An arginine projected from a helix at the edge of this binding site, offering a charged tip and a long, greasy stem. Nearby lay a few strands carrying both acidic and hydrophobic side chains. The target was a polymerase nucleotidyl transferase domain-containing protein from unclassified Elusimicrobiota, possibly just one domain of it, and the binder was a nanobody. Every structure and every effect on binding described here was a computer prediction, and none was measured.

Target sequence: MSKKINRKIKQYLKEINSLLPIKYAYVFGSYMNKHYDPLASDIDIAIFSNTINIKNRHDYTKMCIKSIFKYHLDIQPLLFNTRDLVATGNTFIEQEIKTRGHKIWG

Starting nanobody: QVQLVESGGGLVQVGGSLRLSCVVSGSIGGYYRMGWYRQAPGKRREMVADILSDGDSYYAGSVKGRFTISRDNAKKTSYLQMNNVKPEDTGVYYCRLSDYAPYWGQGTQVTVSS

Predicted structure:
Amino acid sequence: MSKKINRKIKQYLKEINSLLPIKYAYVFGSYMNKHYDPLASDIDIAIFSNTINIKNRHDYTKMCIKSIFKYHLDIQPLLFNTRDLVATGNTFIEQEIKTRGHKIWG
Amino acid sequence: QVQLVESGGGLVQVGGSLRLSCVVSGSIGGYYRMGWYRQAPGKRREMVADILSDGDSYYAGSVKGRFTISRDNAKKTSYLQMNNVKPEDTGVYYCRLSDYAPYWGQGTQVTVSS
């Protein structure tokens, strides 16, 4: 992972954290593949917060998306409640985030 | 299982117009984000436009004022209206859906001829 890109991602997460307390965050998806396609620009980030629930996830997702544009990165945020990280039966979180992802916060 | 199918790609003359569609099948969450990306040969795949479930939309600077993203939530469809196309708009256009997980379509080719 580029040091410049990693620094920008952490700056983004620090800004988000001031508005939405982040417990953990992971980079995942095609960006994390060792045979990474250098032409893919999207950076998938899973954000885990105790604040997120079904009722407020949409509004917080809007906030996260609106904050991206100043960093000139193609960040794709996905928001979860922290309990989803330890819940059983979520194959996407288990495989794509926990196994293949990279924790970048918490 | 969620599937995304793009359509409407093809050959278009410089200065012309083309409309792309992306239909989502399967179960989606309570809200979702749809977008269009493009990739020219030898270049990075880039965001073209995003639209949220409430209609708020965002554009890459290179297409702002020429392209319009819209969505029909009842049909689970997003549209990309491409006007005043330029040679640099040539590429494969991909639909993306982001909700509880990210999903991509297979892509549709757009070729701008002079």

Residues were numbered sequentially along each chain, without an antibody numbering scheme. At the outset, the nanobody's CDR1 and CDR2 lay along the target helix bearing His58, Lys62 and Ile65. CDR3 reached the target's Arg57, Asp44 and several phenylalanines, while the framework met the target loop from Leu39 to Asp42. Each variant was built on the best design up to that point, called the working design.

The first edit was R33G in CDR1, where the arginine had rested against the target's Ile65 and hydrogen-bonded to its Gln76. The variant scored below the starting design. It could not be placed on the target with confidence, perhaps because glycine left nothing to link the helix to the neighbouring strand. Arg33 stayed.

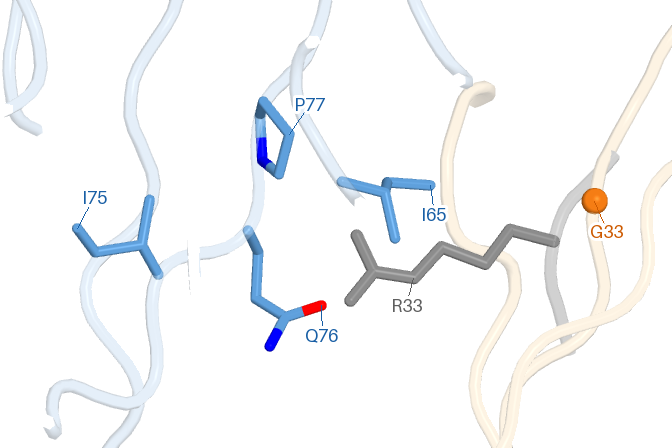
R33G near the target's Ile65 and Gln76, with the old side chain in gray, the new residue in orange and target residues in blue. Here and below, any dashes link polar atoms that lie close in one sampled model; some don't hold up in repeat predictions, and the text doesn't count them.

P102V changed a CDR3 proline that lay against the target's Phe28 and Phe92. This edit was expected to enhance affinity, and it entered the working design. Valine kept both aromatic partners. Elsewhere, the binder's Asp99 gained a backbone hydrogen bond to the target's Arg57, while the binder's Arg96 lost its salt bridge to the target's Asp42. Removing proline's ring may have let the loop settle while keeping a compact hydrophobic group in place.

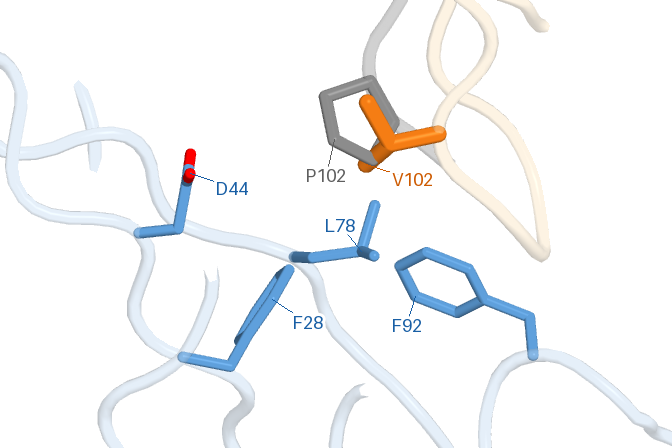
P102V beside the target's Phe28 and Phe92.

In CDR2, L52F replaced a leucine that touched the target's His58, Lys62 and Ile65. The variant came out ahead in the prediction and became the working design. Phenylalanine held those contacts and also reached the target's Thr61, suggesting that a broad ring covered this helix face better. The binder's Arg33 and Asp54 lost hydrogen bonds, while its framework gained contacts with the target's Asp74 and Gln76.

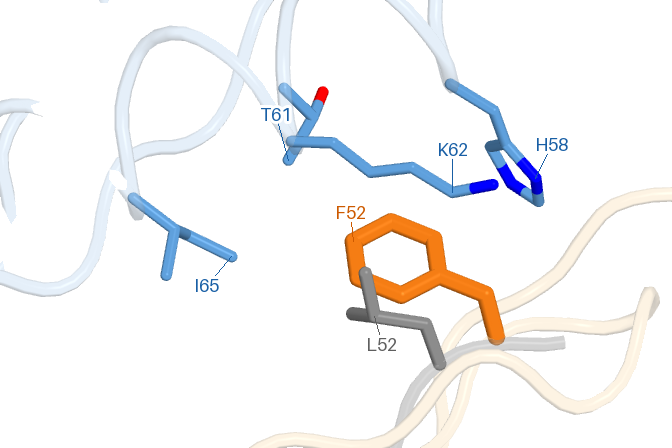
L52F facing the target's His58, Thr61, Lys62 and Ile65.

Y100W exchanged one CDR3 aromatic for another. The tyrosine had lain against the target's Arg57 and Phe80, with a backbone hydrogen bond to its Asn90. The variant scored about level with the working design and was not kept. Tryptophan reproduced those interactions, so the larger ring apparently added little here.

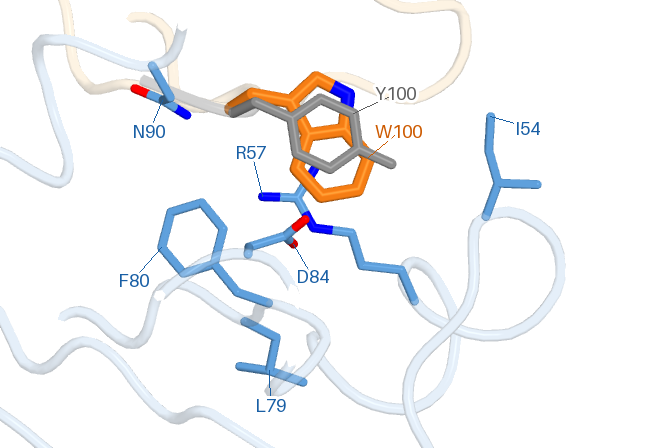
Y100W among the target's Arg57, Phe80 and Asn90.

Next door, D99W altered an aspartate that held the target's Arg57 through a salt bridge and a backbone hydrogen bond. The edit was expected to reduce affinity sharply, and Asp99 remained. Tryptophan only grazed the target's Arg57 and Leu78. In this setting, the loop seemed to give up both polar links without finding useful packing in return.

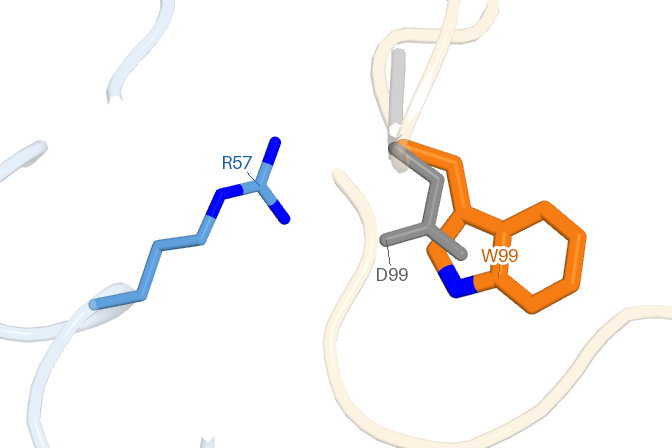
D99W next to the target's Arg57.

Y58R acted on a CDR2 tyrosine that spread across the target's Lys62, Ile65 and Lys66. This variant scored above the working design and replaced it. Of those partners, arginine retained only Ile65, so its own contacts did not explain the gain. The benefit may have been indirect: the binder's Arg33 and Arg96 gained hydrogen bonds to the target's Gln76, and its Asp54 regained one to the target's His58, although some framework contacts slipped away.

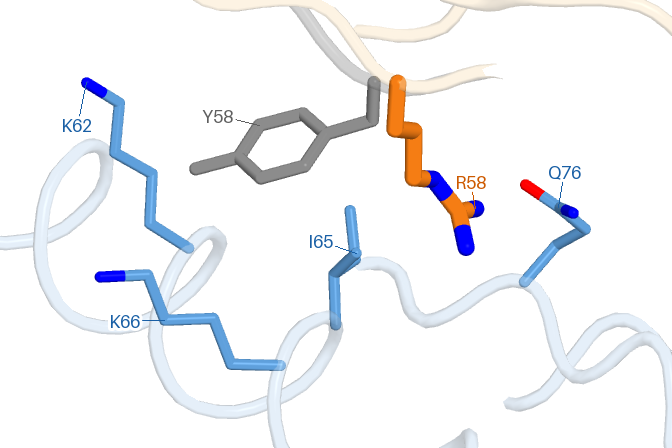
Y58R near the target's Lys62, Ile65 and Lys66.

Y100W was then tried with Arg58 present in the binder. Tyr100 still leaned on the target's Arg57 and Phe80. Predicted affinity was essentially unchanged, and the tyrosine stayed. Tryptophan met the same partners, suggesting that either flat ring could serve against the arginine's stem and the phenylalanine.

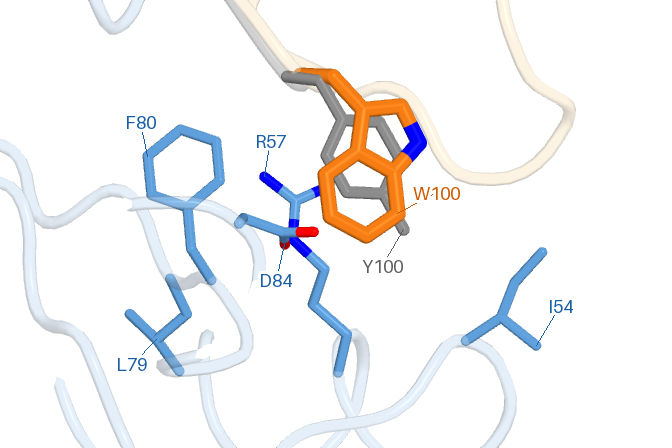
Y100W alongside the target's Arg57 and Phe80.

R96W changed a CDR3 arginine that formed a salt bridge with the target's Asp44 and both touched and hydrogen-bonded to its Gln76. The variant fell far behind in the prediction and was dropped. Tryptophan hardly reached Gln76 and had no charge to offer Asp44. The binder's Asp99 also lost its salt bridge, and its Val102 parted from the target's Phe28, so a rigid ring in this polar spot probably disturbed much of the loop.

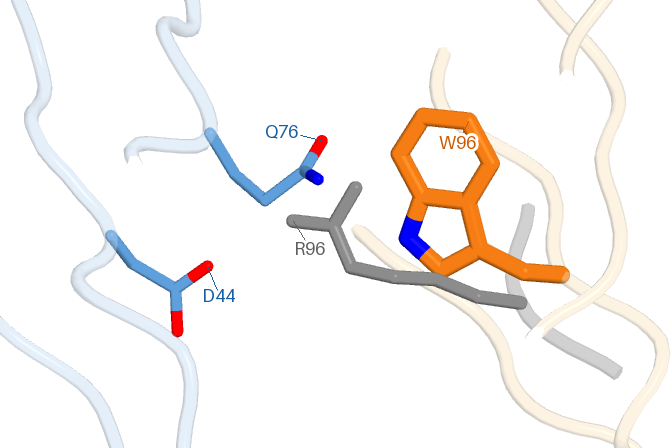
R96W facing the target's Asp44 and Gln76.

With S98V, the residue edited was a CDR3 serine that only brushed the target's Leu78. The variant scored below the working design and was set aside. Valine did make fuller contact with Leu78, but the salt bridge between the binder's Asp99 and the target's Arg57 disappeared. The branched side chain may have shifted the loop at a cost greater than the packing gained.

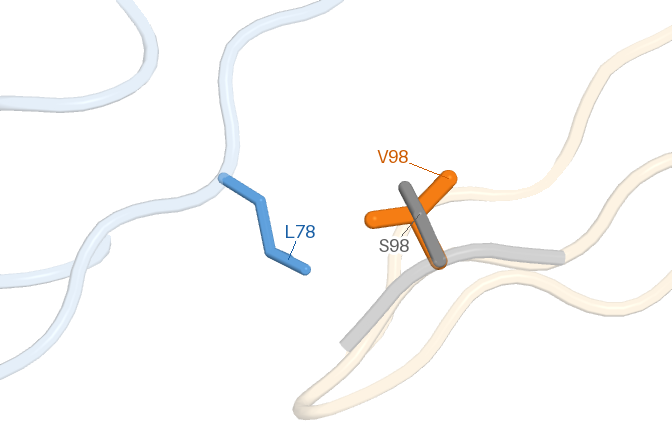
S98V beside the target's Leu78.

R33Y+A101S combined edits in CDR1 and CDR3. The binder's Arg33 had contacted the target's Ile65 and Gln76, while its Ala101 sat against the target's Phe92. The pair was expected to reduce affinity greatly, and neither edit was kept. Tyrosine touched the target's Thr61 and Ile65 and hydrogen-bonded to the backbone of Pro77 instead of to Gln76. Serine stayed against Phe92. Losing the Gln76 bond or bringing a hydroxyl to a hydrophobic surface could each have hurt, but the blame could not be divided.

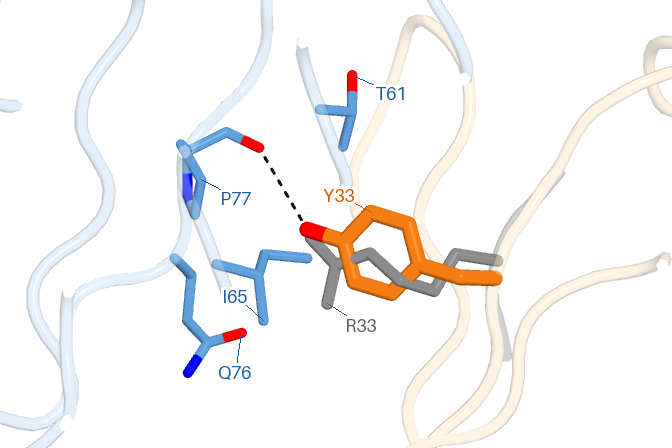
R33Y with the target's Thr61, Ile65, Gln76 and Pro77.

S53R+D54L changed adjacent CDR2 residues. The serine had scarcely met the target's His58, whereas the aspartate hydrogen-bonded to it and paired with the target's Lys62. This variant scored far below the working design, which stood. No reliable binding arrangement emerged. Removing an acid and adding a positive charge near a lysine was plausibly a poor match, though neither edit was tested alone.

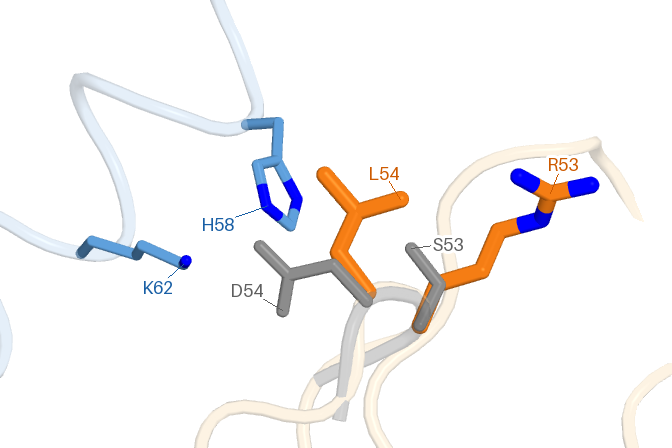
S53R+D54L, overlaid on the earlier design's pose, near the target's His58 and Lys62.

In CDR3, S98G+D99T replaced the serine skimming the target's Leu78 and the aspartate bonded to its Arg57. The prediction put the pair far behind, and it was discarded. The nanobody's position on the target became uncertain, leaving no contacts to interpret. Glycine may have loosened the loop just as threonine removed its charge pairing, but their separate effects were unknown.

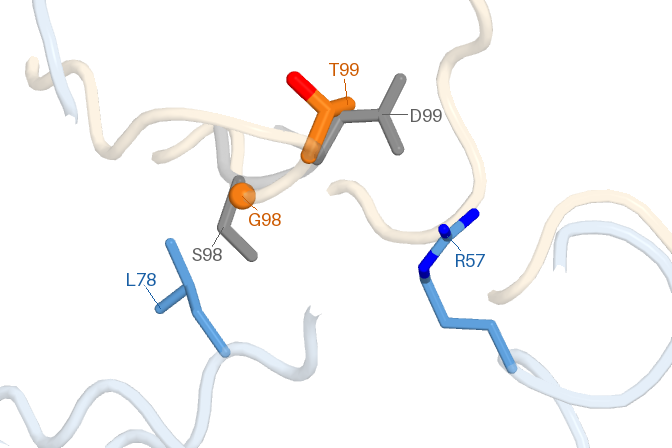
S98G+D99T by the target's Arg57 and Leu78.

S53T added a methyl group to the CDR2 serine at the fringe of the target's His58. The variant scored about the same as the working design, so serine was retained. Threonine made equally faint contact, consistent with a position that contributed little directly.

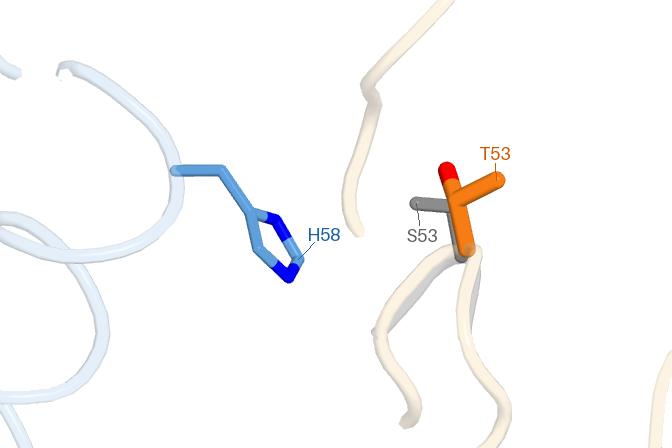
S53T near the target's His58.

D99W+Y100W put tryptophans side by side in CDR3, where the aspartate had bonded to the target's Arg57 and the tyrosine had covered Arg57 and Phe80. Together they were expected to enhance affinity, and both joined the working design. Trp99 gave up the salt bridge but kept the backbone hydrogen bond, while Trp100 held the tyrosine's partners. The binder's Arg44 also regained contact with the target's Leu39.

The separate edits had not foreshadowed this: Y100W had been neutral, and D99W had scored far lower. The rings may have supported a loop shape that preserved the backbone bond. However, D99W alone had been tested before Y58R was adopted, so that change might also have mattered.

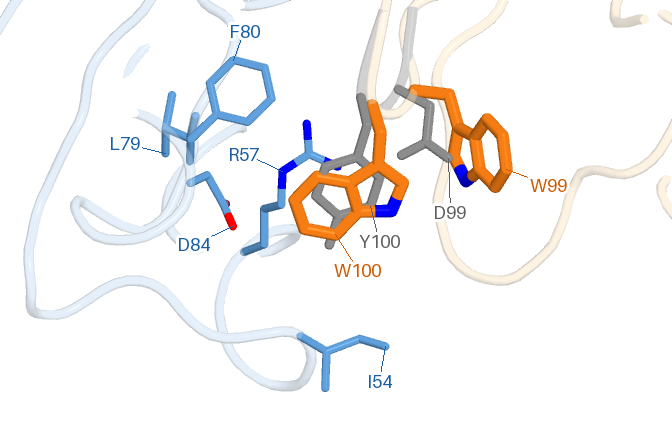
D99W+Y100W with the target's Arg57 and Phe80.

A101M lengthened the CDR3 alanine that sat against the target's Phe92. The variant came out far behind in the prediction and was not adopted. It yielded no dependable model of the complex, possibly because methionine needed more room than the spot allowed.

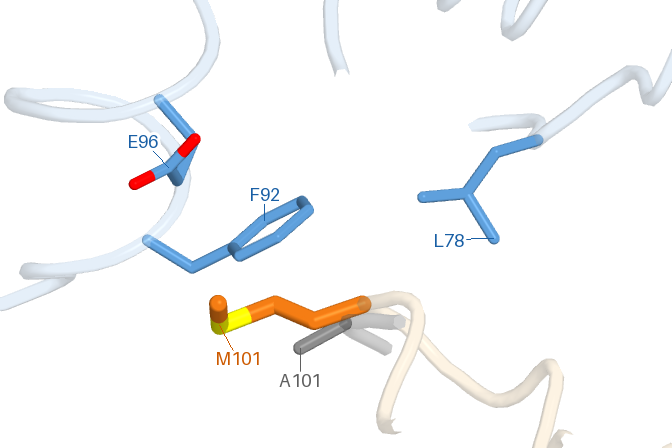
A101M, overlaid on the earlier design's pose, near the target's Leu78, Phe92 and Glu96.

A101V put a shorter, branched side chain in place of the same alanine beside the target's Phe92. It scored far below the working design, and alanine stayed. Again the binding arrangement was uncertain. Both methionine and valine were hydrophobic, so size seemed the likelier problem.

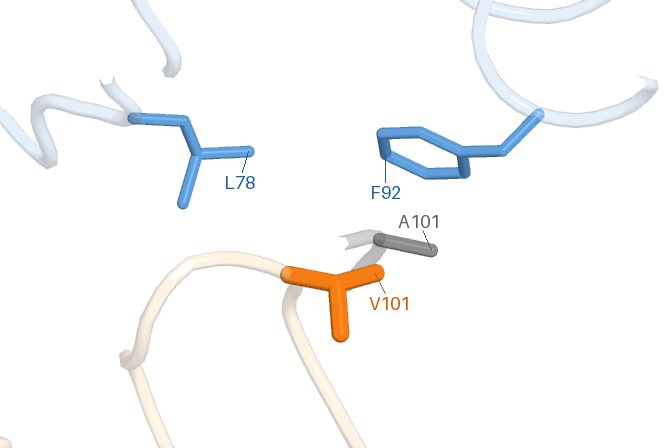
A101V between the target's Leu78 and Phe92.

The best design overall carried L52F+Y58R+D99W+Y100W+P102V. It scored far above the starting nanobody, and its interface was predicted with confidence.

Final nanobody: QVQLVESGGGLVQVGGSLRLSCVVSGSIGGYYRMGWYRQAPGKRREMVADIFSDGDSRYAGSVKGRFTISRDNAKKTSYLQMNNVKPEDTGVYYCRLSWWAVYWGQGTQVTVSS

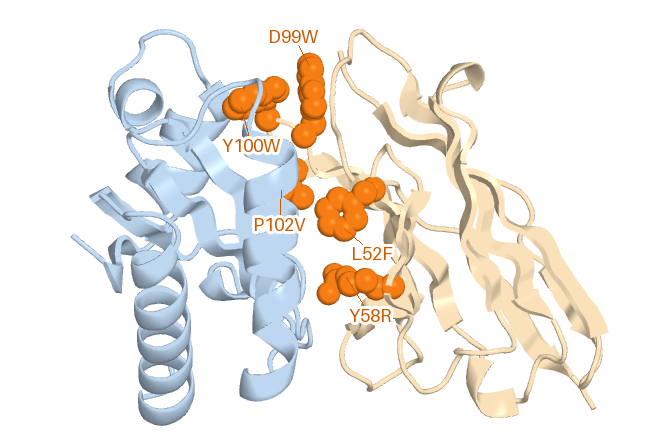
The final complex, with the target in pale blue, the binder in pale orange and the side chains that differ from the start as orange spheres.

Taken together, the predictions favored a binder that met this target's polar residues with long or charged side chains. Arginine at binder position 96 paired with the target's Asp44, and arginine at 33 linked its Ile65 and Gln76. Along the target helix, the preferred set was phenylalanine at 52, arginine at 58, and aspartates at 54 and 56 facing the target's Lys62. The binder's Tyr31 and its framework residues Tyr37, Arg44 and Arg45 also carried the modelled interface, but were never varied.

Around the target's Arg57 and phenylalanines, the predictions favored an aromatic ring at binder position 100, alanine at 101 and valine at 102. Position 99 did well with a backbone hydrogen bond to Arg57, made by aspartate or, best of all, by tryptophan with a second tryptophan beside it. They disfavored stripping the side chain from 33, putting a bulky ring at 96, introducing valine at 98, making CDR2 less acidic around 53 and 54, and enlarging the alanine at 101.